# Designing a minibinder against an Actinomycetes DUF3558 domain-containing protein

Target sequence: MFKKFALSVLVLALLTACGSTPTQVSAISYRPPLDCNETNVLAALPSELTNAMYIPTQWQPADGTDLKVILDGGGIACTYGVQQAEIGATVSWVKDKSGLFGSRIAAWKGQGFEETSLPGVTADRIFVITADAMNAREIHSWSANILVKGNWIQVSASYVYKNSEATELVNAAISSLRS

Starting binder, the first template: MSEEDDELLAELEELLEDVDPNDPRAAREAEKIVHEILILLNASDVADSPEAEELKEYLRSVMPLGGGASGPGALKAPIEQALEAIREFRRAMR

This is the structural model for those sequences.
């Protein structure tokens, strides 16, 4: 009993010593895009969405919405799609300052978001929610909140029905970060 | 605006009014209803009118295309603003 306890203490001490001084790499600072016309998102929409375009929007988000938080944080939000068909995606980006992403997690879990991974996507944290369209009148809504390269990226799309369909869109959003 | 389209718009307005902004799923419900309103307006005979364009632009500014998550209770103001804009449009087009 007593030797097992002493061994556990020794293991903890070794772990502490191993983490003391990582090699400093020149930090690449990633930032939100400056202009919705300079992102990779439009090109990542399905080719079946003929005539998809950037849809300029003068945002008027209400207090307490994620969009309001993102825009107040100096972020940007961009909508791309076929406006007459109301099919497309909205992507927003903001720097993750002072734990901003982490502060939203409880609200997202209360809304039914689940933490997961996405096929072919490298990110620090990903939360996803899917609404099933049960009849022809309902739109489908897939949404993700992504922490990656020091940014909160929110992705919402009406044409994504399962996580495996989101890879190109999400990677386009991540690659739109400026370095 | 045709009587049939106005009746459909009135039904969608009523559905939006009935959304409980404190329900955790209220944001998704409201976004679906607003999306259906936008589709109706785009297909209507008044789609290109200044009033319809102003309403569509306003609704898109408060309810993003593709959806988005919002916290509980945060949707009360956007829903009330959307309802007011829809009602004003219906009045103008009668």
């Amino acid at each position: 009993m007593f030797k097992k306890f002493a061994l556990s203490v020794l293991v903890l001490a070794l772990l502490t010593a191993c983490g003391s001084t990582p090699t400093q790499v020149s930090a690449i600072s990633y930032r939100p895009p400056l202009d919705c016309n300079e992102t990779n998102v439009l090109a990542a929409l399905p080719s079946e969405l003929t005539n998809a375009m950037y849809i300029p929007t003068q945002w008027q988000p209400a207090d307490g919405t994620d969009l309001k938080v993102i825009l107040d944080g100096g972020g940007i939000a961009c909508t791309y799609g076929v406006q007459q068909a109301e099919i497309g995606a909205t992507v927003s980006w903001v720097k993750d300052k002072s734990g901003l992403f982490g502060s939203r997690i409880a609200a997202w879990k209360g809304q039914g978001f689940e933490e997961t991974s996405l096929p072919g996507v490298t990110a620090d944290r990903i939360f996803v929610i899917t609404a099933d369209a049960m009849n022809a009148r309902e739109i489908h809504s897939w949404s993700a909140n992504i922490l990656v390269k020091g940014n909160w990226i929110q992705v919402s799309a009406s044409y994504v029905y399962k996580n495996s369909e989101a890879t190109e869109l999400v990677n386009a959003a991540i690659s739109s970060l400026r370095s | 605006m045709s009587e049939e389209d106005d009746e459909l718009l009135a039904e969608l307005e009523e559905l939006l009014e009935d959304v409980d902004p404190n329900d955790p799923r209220a944001a998704r419900e409201a976004e679906k209803i607003v999306h259906e309103i936008l589709i109706l307006l785009n297909a209507s005979d008044v789609a290109d009118s200044p009033e319809a364009e102003e309403l569509k632009e306003y609704l898109r500014s408060v309810m993003p295309l593709g959806g988005g998550a919002s916290g509980p209770g945060a949707l009360k103001a956007p829903i009330e603003q959307a309802l007011e804009a829809i009602r004003e449009f219906r009045r103008a087009m009668r």

All structures and binding effects here come from computation, not measurement.

## Tyrosine in place of Glu36, asparagine in place of Arg60

Together these edits are predicted to weaken binding sharply. In the template, Glu36 on helix 2 forms a salt bridge with target Arg137, and Arg60 on helix 3 forms one with target Glu86. Both replacements are uncharged, and no reliable bound structure emerges. Lost charge pairing is a plausible cause, though either edit could be responsible.

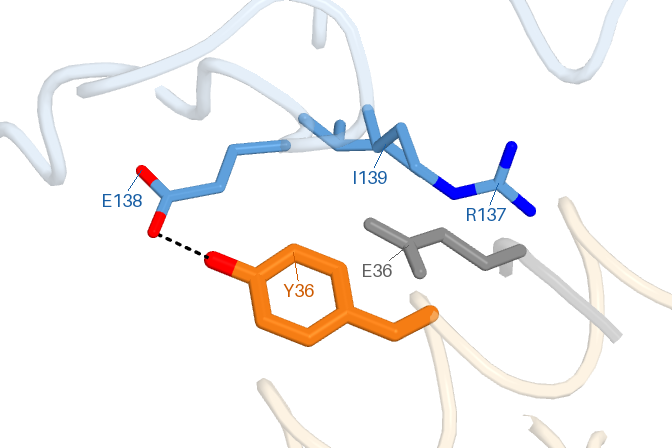
Tyrosine in place of Glu36 near target Arg137, Glu138 and Ile139, with the old side chain gray, the new one orange and target residues blue. Only one of the repeated predictions is pictured each time, with dashes for its possible hydrogen bonds; a bond that most other predictions lack is treated as absent in the text.

## Tyrosine in place of Arg28 and Pro78

For this pair, the predicted verdict is neutral. On helix 2, Tyr28 keeps arginine's packing against target Ile129 and Ala131, and trades a hydrogen bond to the target's Ser141 backbone for packing on that residue. On helix 4, Tyr78 only grazes target Ala62, where proline rests. The template stays.

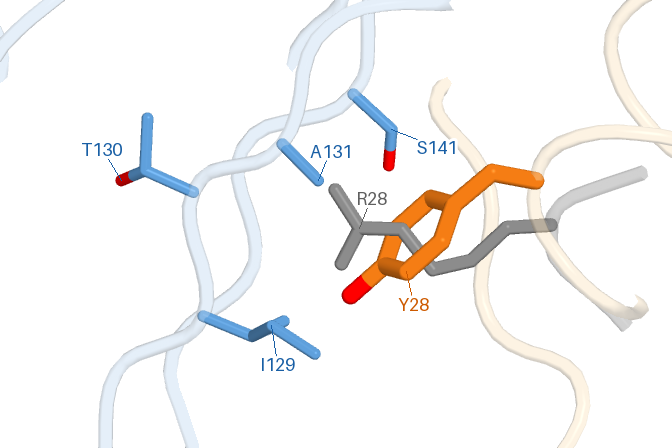
Tyrosine in place of Arg28, beside target Ile129, Thr130, Ala131 and Ser141.

## Alanine in place of Leu12, tyrosine in place of Asn42

Versus the template, this design is expected to bind about equally well. Position 12, on helix 1, has no lasting target contact either way. Asn42, on helix 2, hydrogen bonds to target Glu86 and the Gln84 backbone. Tyrosine bonds to target Gln83 instead and packs against both glutamines, perhaps an even trade. Neither edit is kept.

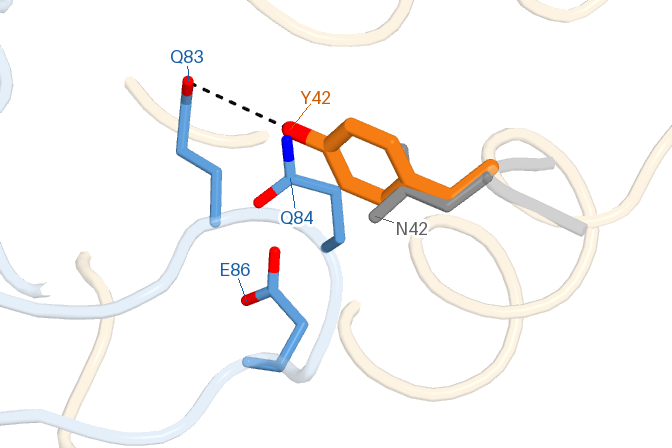
Tyrosine in place of Asn42, with target Gln83, Gln84 and Glu86.

## Glycine in place of Lys32, phenylalanine in place of Met63

The computed effect of these edits is strongly favorable. Glycine gives up helix 2's salt bridge from Lys32 to target Glu138, and loop position 63 has no steady target contact before or after. Nearby, the binder's Leu65 gains a backbone-to-backbone hydrogen bond with target Thr90. The loop may sit better, but the contacts explain little of so large a gain, and neither edit can claim it alone. This becomes the template.

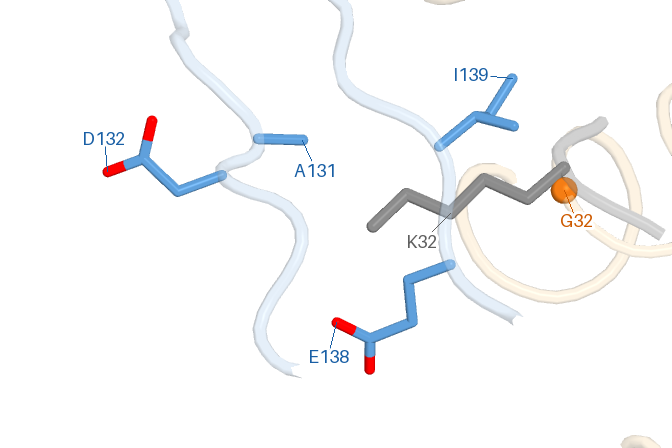
Glycine in place of Lys32, near target Ala131, Asp132, Glu138 and Ile139.

## Valine in place of Ile39

If tested, this edit should come out about level with the template. Ile39, on helix 2, packs against target Ala85 and Glu86. Valine, one carbon smaller, holds only Glu86, which appears sufficient. Isoleucine stays.

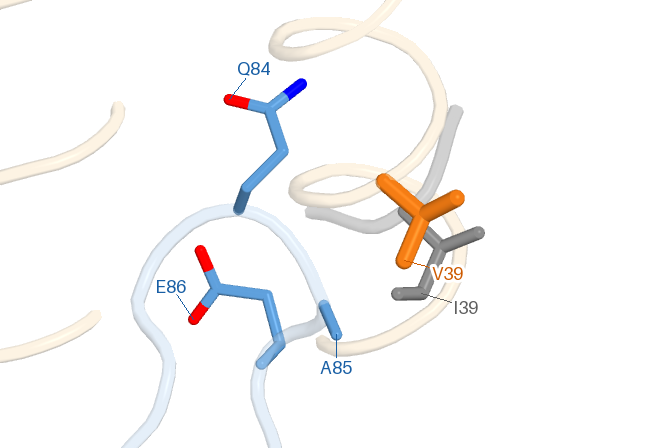
Valine in place of Ile39, beside target Gln84, Ala85 and Glu86.

## Leucine in place of Gly32, tyrosine in place of Ala69

This combination weakens predicted binding. Leu32 reaches target Ala133, while Tyr69, in the loop, packs on target Thr65 and bonds through its backbone to target Gln111. Both touch more than the small residues they replace, but the binder's Pro64 loses target Thr90, and its Leu65 loses target Thr79 and Glu86. The added bulk may unseat the loop, and the template stays.

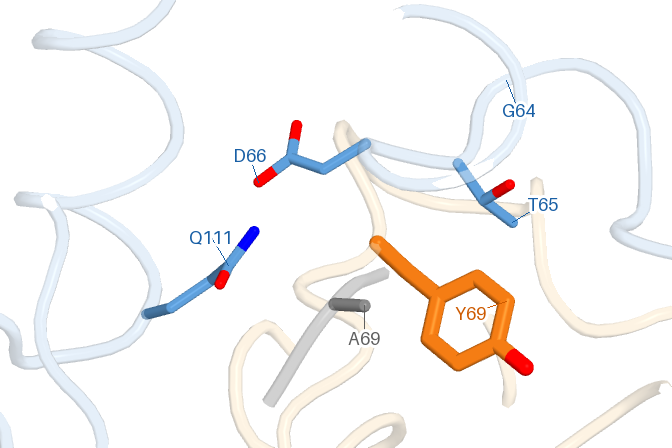
Tyrosine in place of Ala69 near target Gly64, Thr65, Asp66 and Gln111, with the old binder overlaid on the new pose.

## Alanine in place of Leu15, serine in place of Asp23

Looking at these two, the predicted verdict is favorable. Ala15 on helix 1 largely gives up leucine's packing against target Arg137, and loop position 23 stays clear of the target. The gains are on helix 2, where Arg25, Arg28 and His35 form hydrogen bonds to the backbones of target Asp132, Ile139 and Glu86, respectively. That helix may settle more closely, although some contacts around binder positions 70 to 74 disappear. Both edits enter the template.

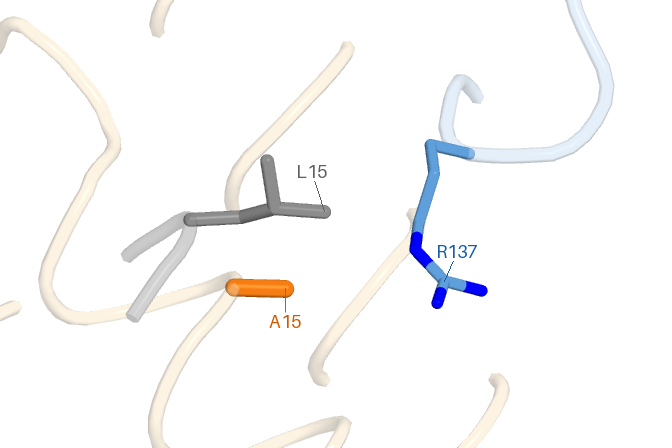
Alanine in place of Leu15, next to target Arg137.

## Serine in place of Asn42, alanine in place of Leu65

Against the template, this design is predicted to bind far worse. Ser42 loses asparagine's hydrogen bonds to target Gln83, Gln84 and Glu86. In the loop, Leu65 lies across target strand residues Thr79, Glu86, Ile87 and Gly88 and bonds to Thr90, whereas alanine merely brushes Thr90. Both replacements seem too short for their sites, and neither is kept.

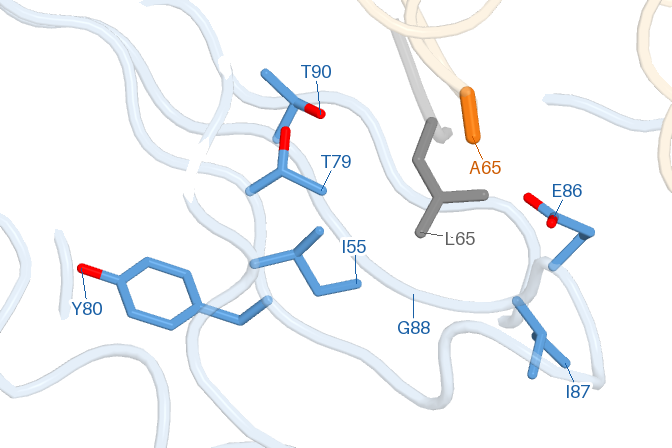
Alanine in place of Leu65, with target Ile55, Thr79, Tyr80, Glu86, Ile87, Gly88 and Thr90.

## Methionine in place of Leu65, phenylalanine in place of Gly66

The modelled effect of this pair is strongly unfavorable. Phe66 packs widely, including on target Ile87 and Gly88, which Leu65 covers in the template. Met65 loses those contacts and the backbone-to-backbone bond with target Thr90. The ring may be crowding out its neighbor, though methionine could also fit poorly. The template stays.

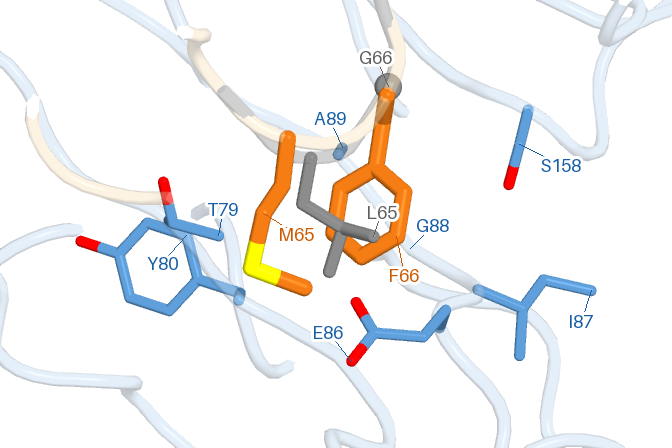
Methionine in place of Leu65 and phenylalanine in place of Gly66, with target Thr79, Tyr80, Glu86, Ile87, Gly88, Ala89 and Ser158.

## Glutamine in place of Ser61

This edit is expected to come out behind the template. Ser61, on helix 3, rests against target Trp59 and bonds to the target's Gln60 backbone. The longer glutamine moves to target Thr57 and Gln58, and the binder's Tyr58 loses its packing on target Gln60. A short side chain seems to fit better, so serine stays.

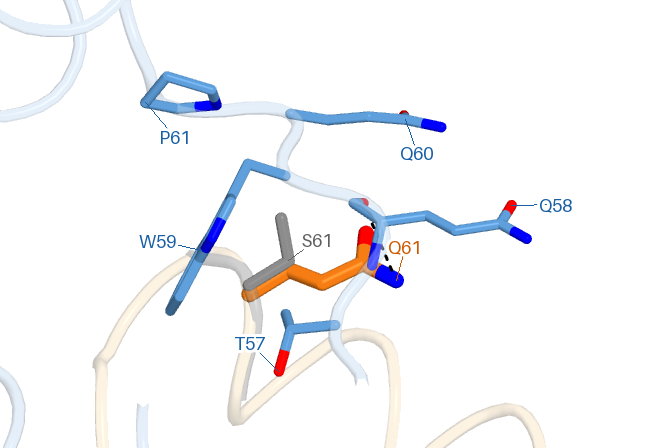
Glutamine in place of Ser61, along target Thr57, Gln58, Trp59, Gln60 and Pro61.

## Valine in place of Ile39, revisited

On the current template, this edit has essentially no effect on predicted binding. Valine again keeps target Glu86 and loses Ala85, suggesting that the Ala85 contact matters little. Isoleucine is retained.

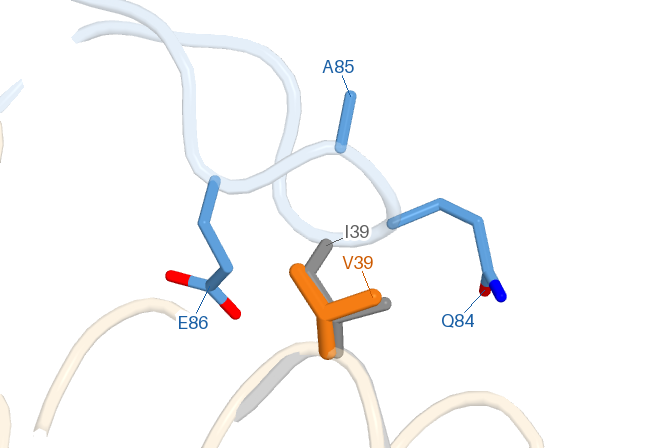
Valine in place of Ile39, with target Gln84, Ala85 and Glu86.

## Alanine in place of Pro78

For this edit, the computed verdict is favorable. Alanine has less contact with target Ala62 than proline does, but elsewhere on helix 4, Ala74 now packs on target Gly64 and Thr65, and Gln81 bonds to the target's Gln60 backbone. Proline lacks the amide hydrogen used in helical bonding, so a small helix-friendly residue may let this helix lie better. The earlier design with bulky Tyr78 shows no such benefit. Ala78 joins the template.

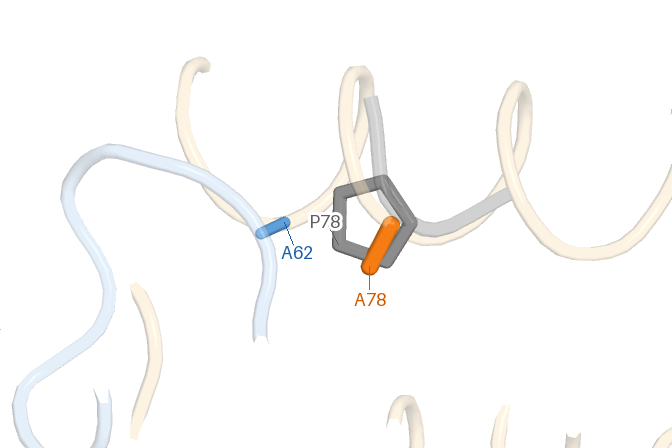
Alanine in place of Pro78, beside target Ala62.

## Valine in place of Gly67, tyrosine in place of Ala69

Compared with the template, this design should bind far worse. Val67 loses glycine's backbone hydrogen bond to target Ser156. Tyr69 leaves target Phe113, where alanine packs, for target Thr65 and Gln111. The loop probably cannot keep its fit with both larger residues, and the template stays.

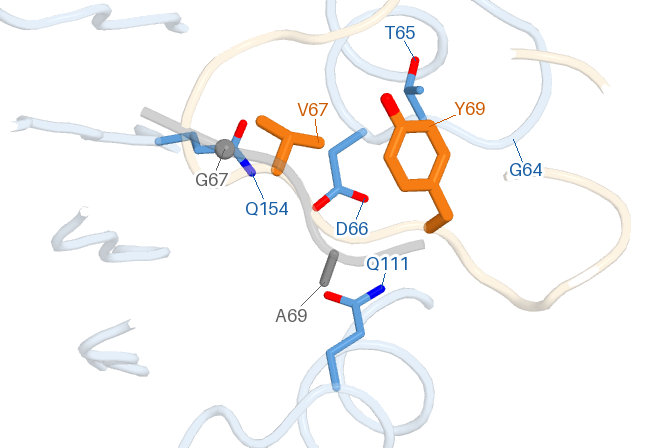
Valine in place of Gly67 and tyrosine in place of Ala69 near target Gly64, Thr65, Asp66, Gln111 and Gln154, with the old binder overlaid on the new pose.

## Proline in place of Ala69, valine in place of Ala74

The predicted effect here is unfavorable. Pro69 keeps target Phe113 and adds Gln111, while Val74 touches target Gly64 and Thr65 just as alanine does. The binder's Gln81 loses its bond to target Gln60, but the contacts otherwise leave the decline unexplained. Proline may restrict the loop, or branched valine may suit helix 4 poorly. Neither is kept.

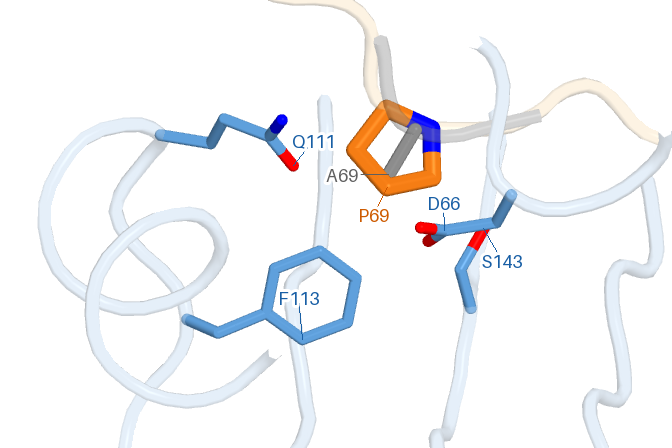
Proline in place of Ala69, near target Asp66, Gln111, Phe113 and Ser143.

## Valine in place of Gly67

Alone, this edit is expected to fall behind the template. Position 67 again loses its bond to target Ser156. The binder's Leu65 shifts from target Thr79 and Glu86 toward Ser141 and Ser156, and its Pro64 leaves target Thr90. The loop's placement probably depends on glycine's small size or flexibility, so glycine stays. The drop is smaller than with Tyr69 present, suggesting that tyrosine adds its own penalty.

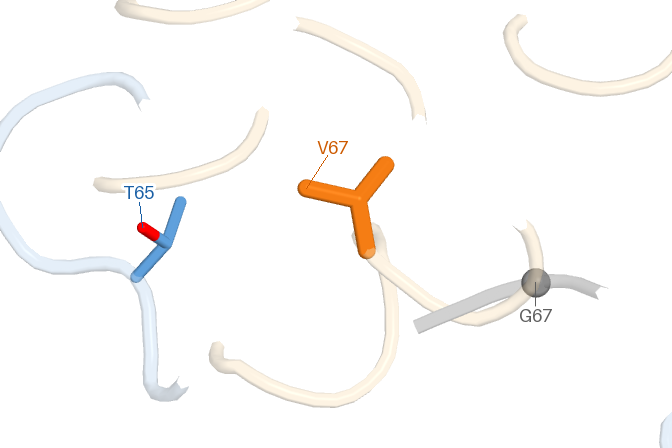
Valine in place of Gly67 near target Thr65, with the old binder overlaid on the new pose.

## The best design and what this target wants

The best design carries Ala15, Ser23, Gly32, Phe63 and Ala78. It is predicted to bind far better than the starting binder, with a confidently modelled interface.

Final sequence: MSEEDDELLAELEEALEDVDPNSPRAAREAEGIVHEILILLNASDVADSPEAEELKEYLRSVFPLGGGASGPGALKAAIEQALEAIREFRRAMR

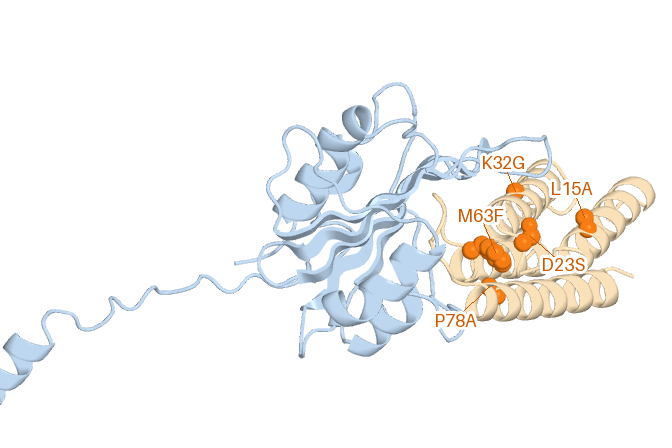
The final complex, with the target pale blue, the binder pale orange and side chains that differ from the start as orange spheres.

The predictions favor a compact binder loop against the target's strands: leucine at 65 covering target Thr79 and Glu86 through Gly88, glycines at 66 and 67 bonding to target Ala157 and Ser156, and alanine at 69 against target Phe113. Of these, only Gly67 is changed in isolation, but every design that enlarges 66, 67 or 69 fares worse.

On the helices, they favor keeping the binder's Glu36 and Arg60 opposite target Arg137 and Glu86, while its Arg25, Arg28 and His35 bond to the target backbone. Position 42 seems to need a hydrogen-bonding side chain that reaches target Gln83 and Gln84, and position 39 accepts isoleucine or valine. Small residues do best at 61 and 78, with serine preferred to glutamine and alanine to proline.

The changes to avoid, by these predictions, are crowding the loop, shortening Asn42 and Leu65 together, and removing the Glu36 and Arg60 charges together. Extra contact at an edited position means little if it displaces well-seated neighbors.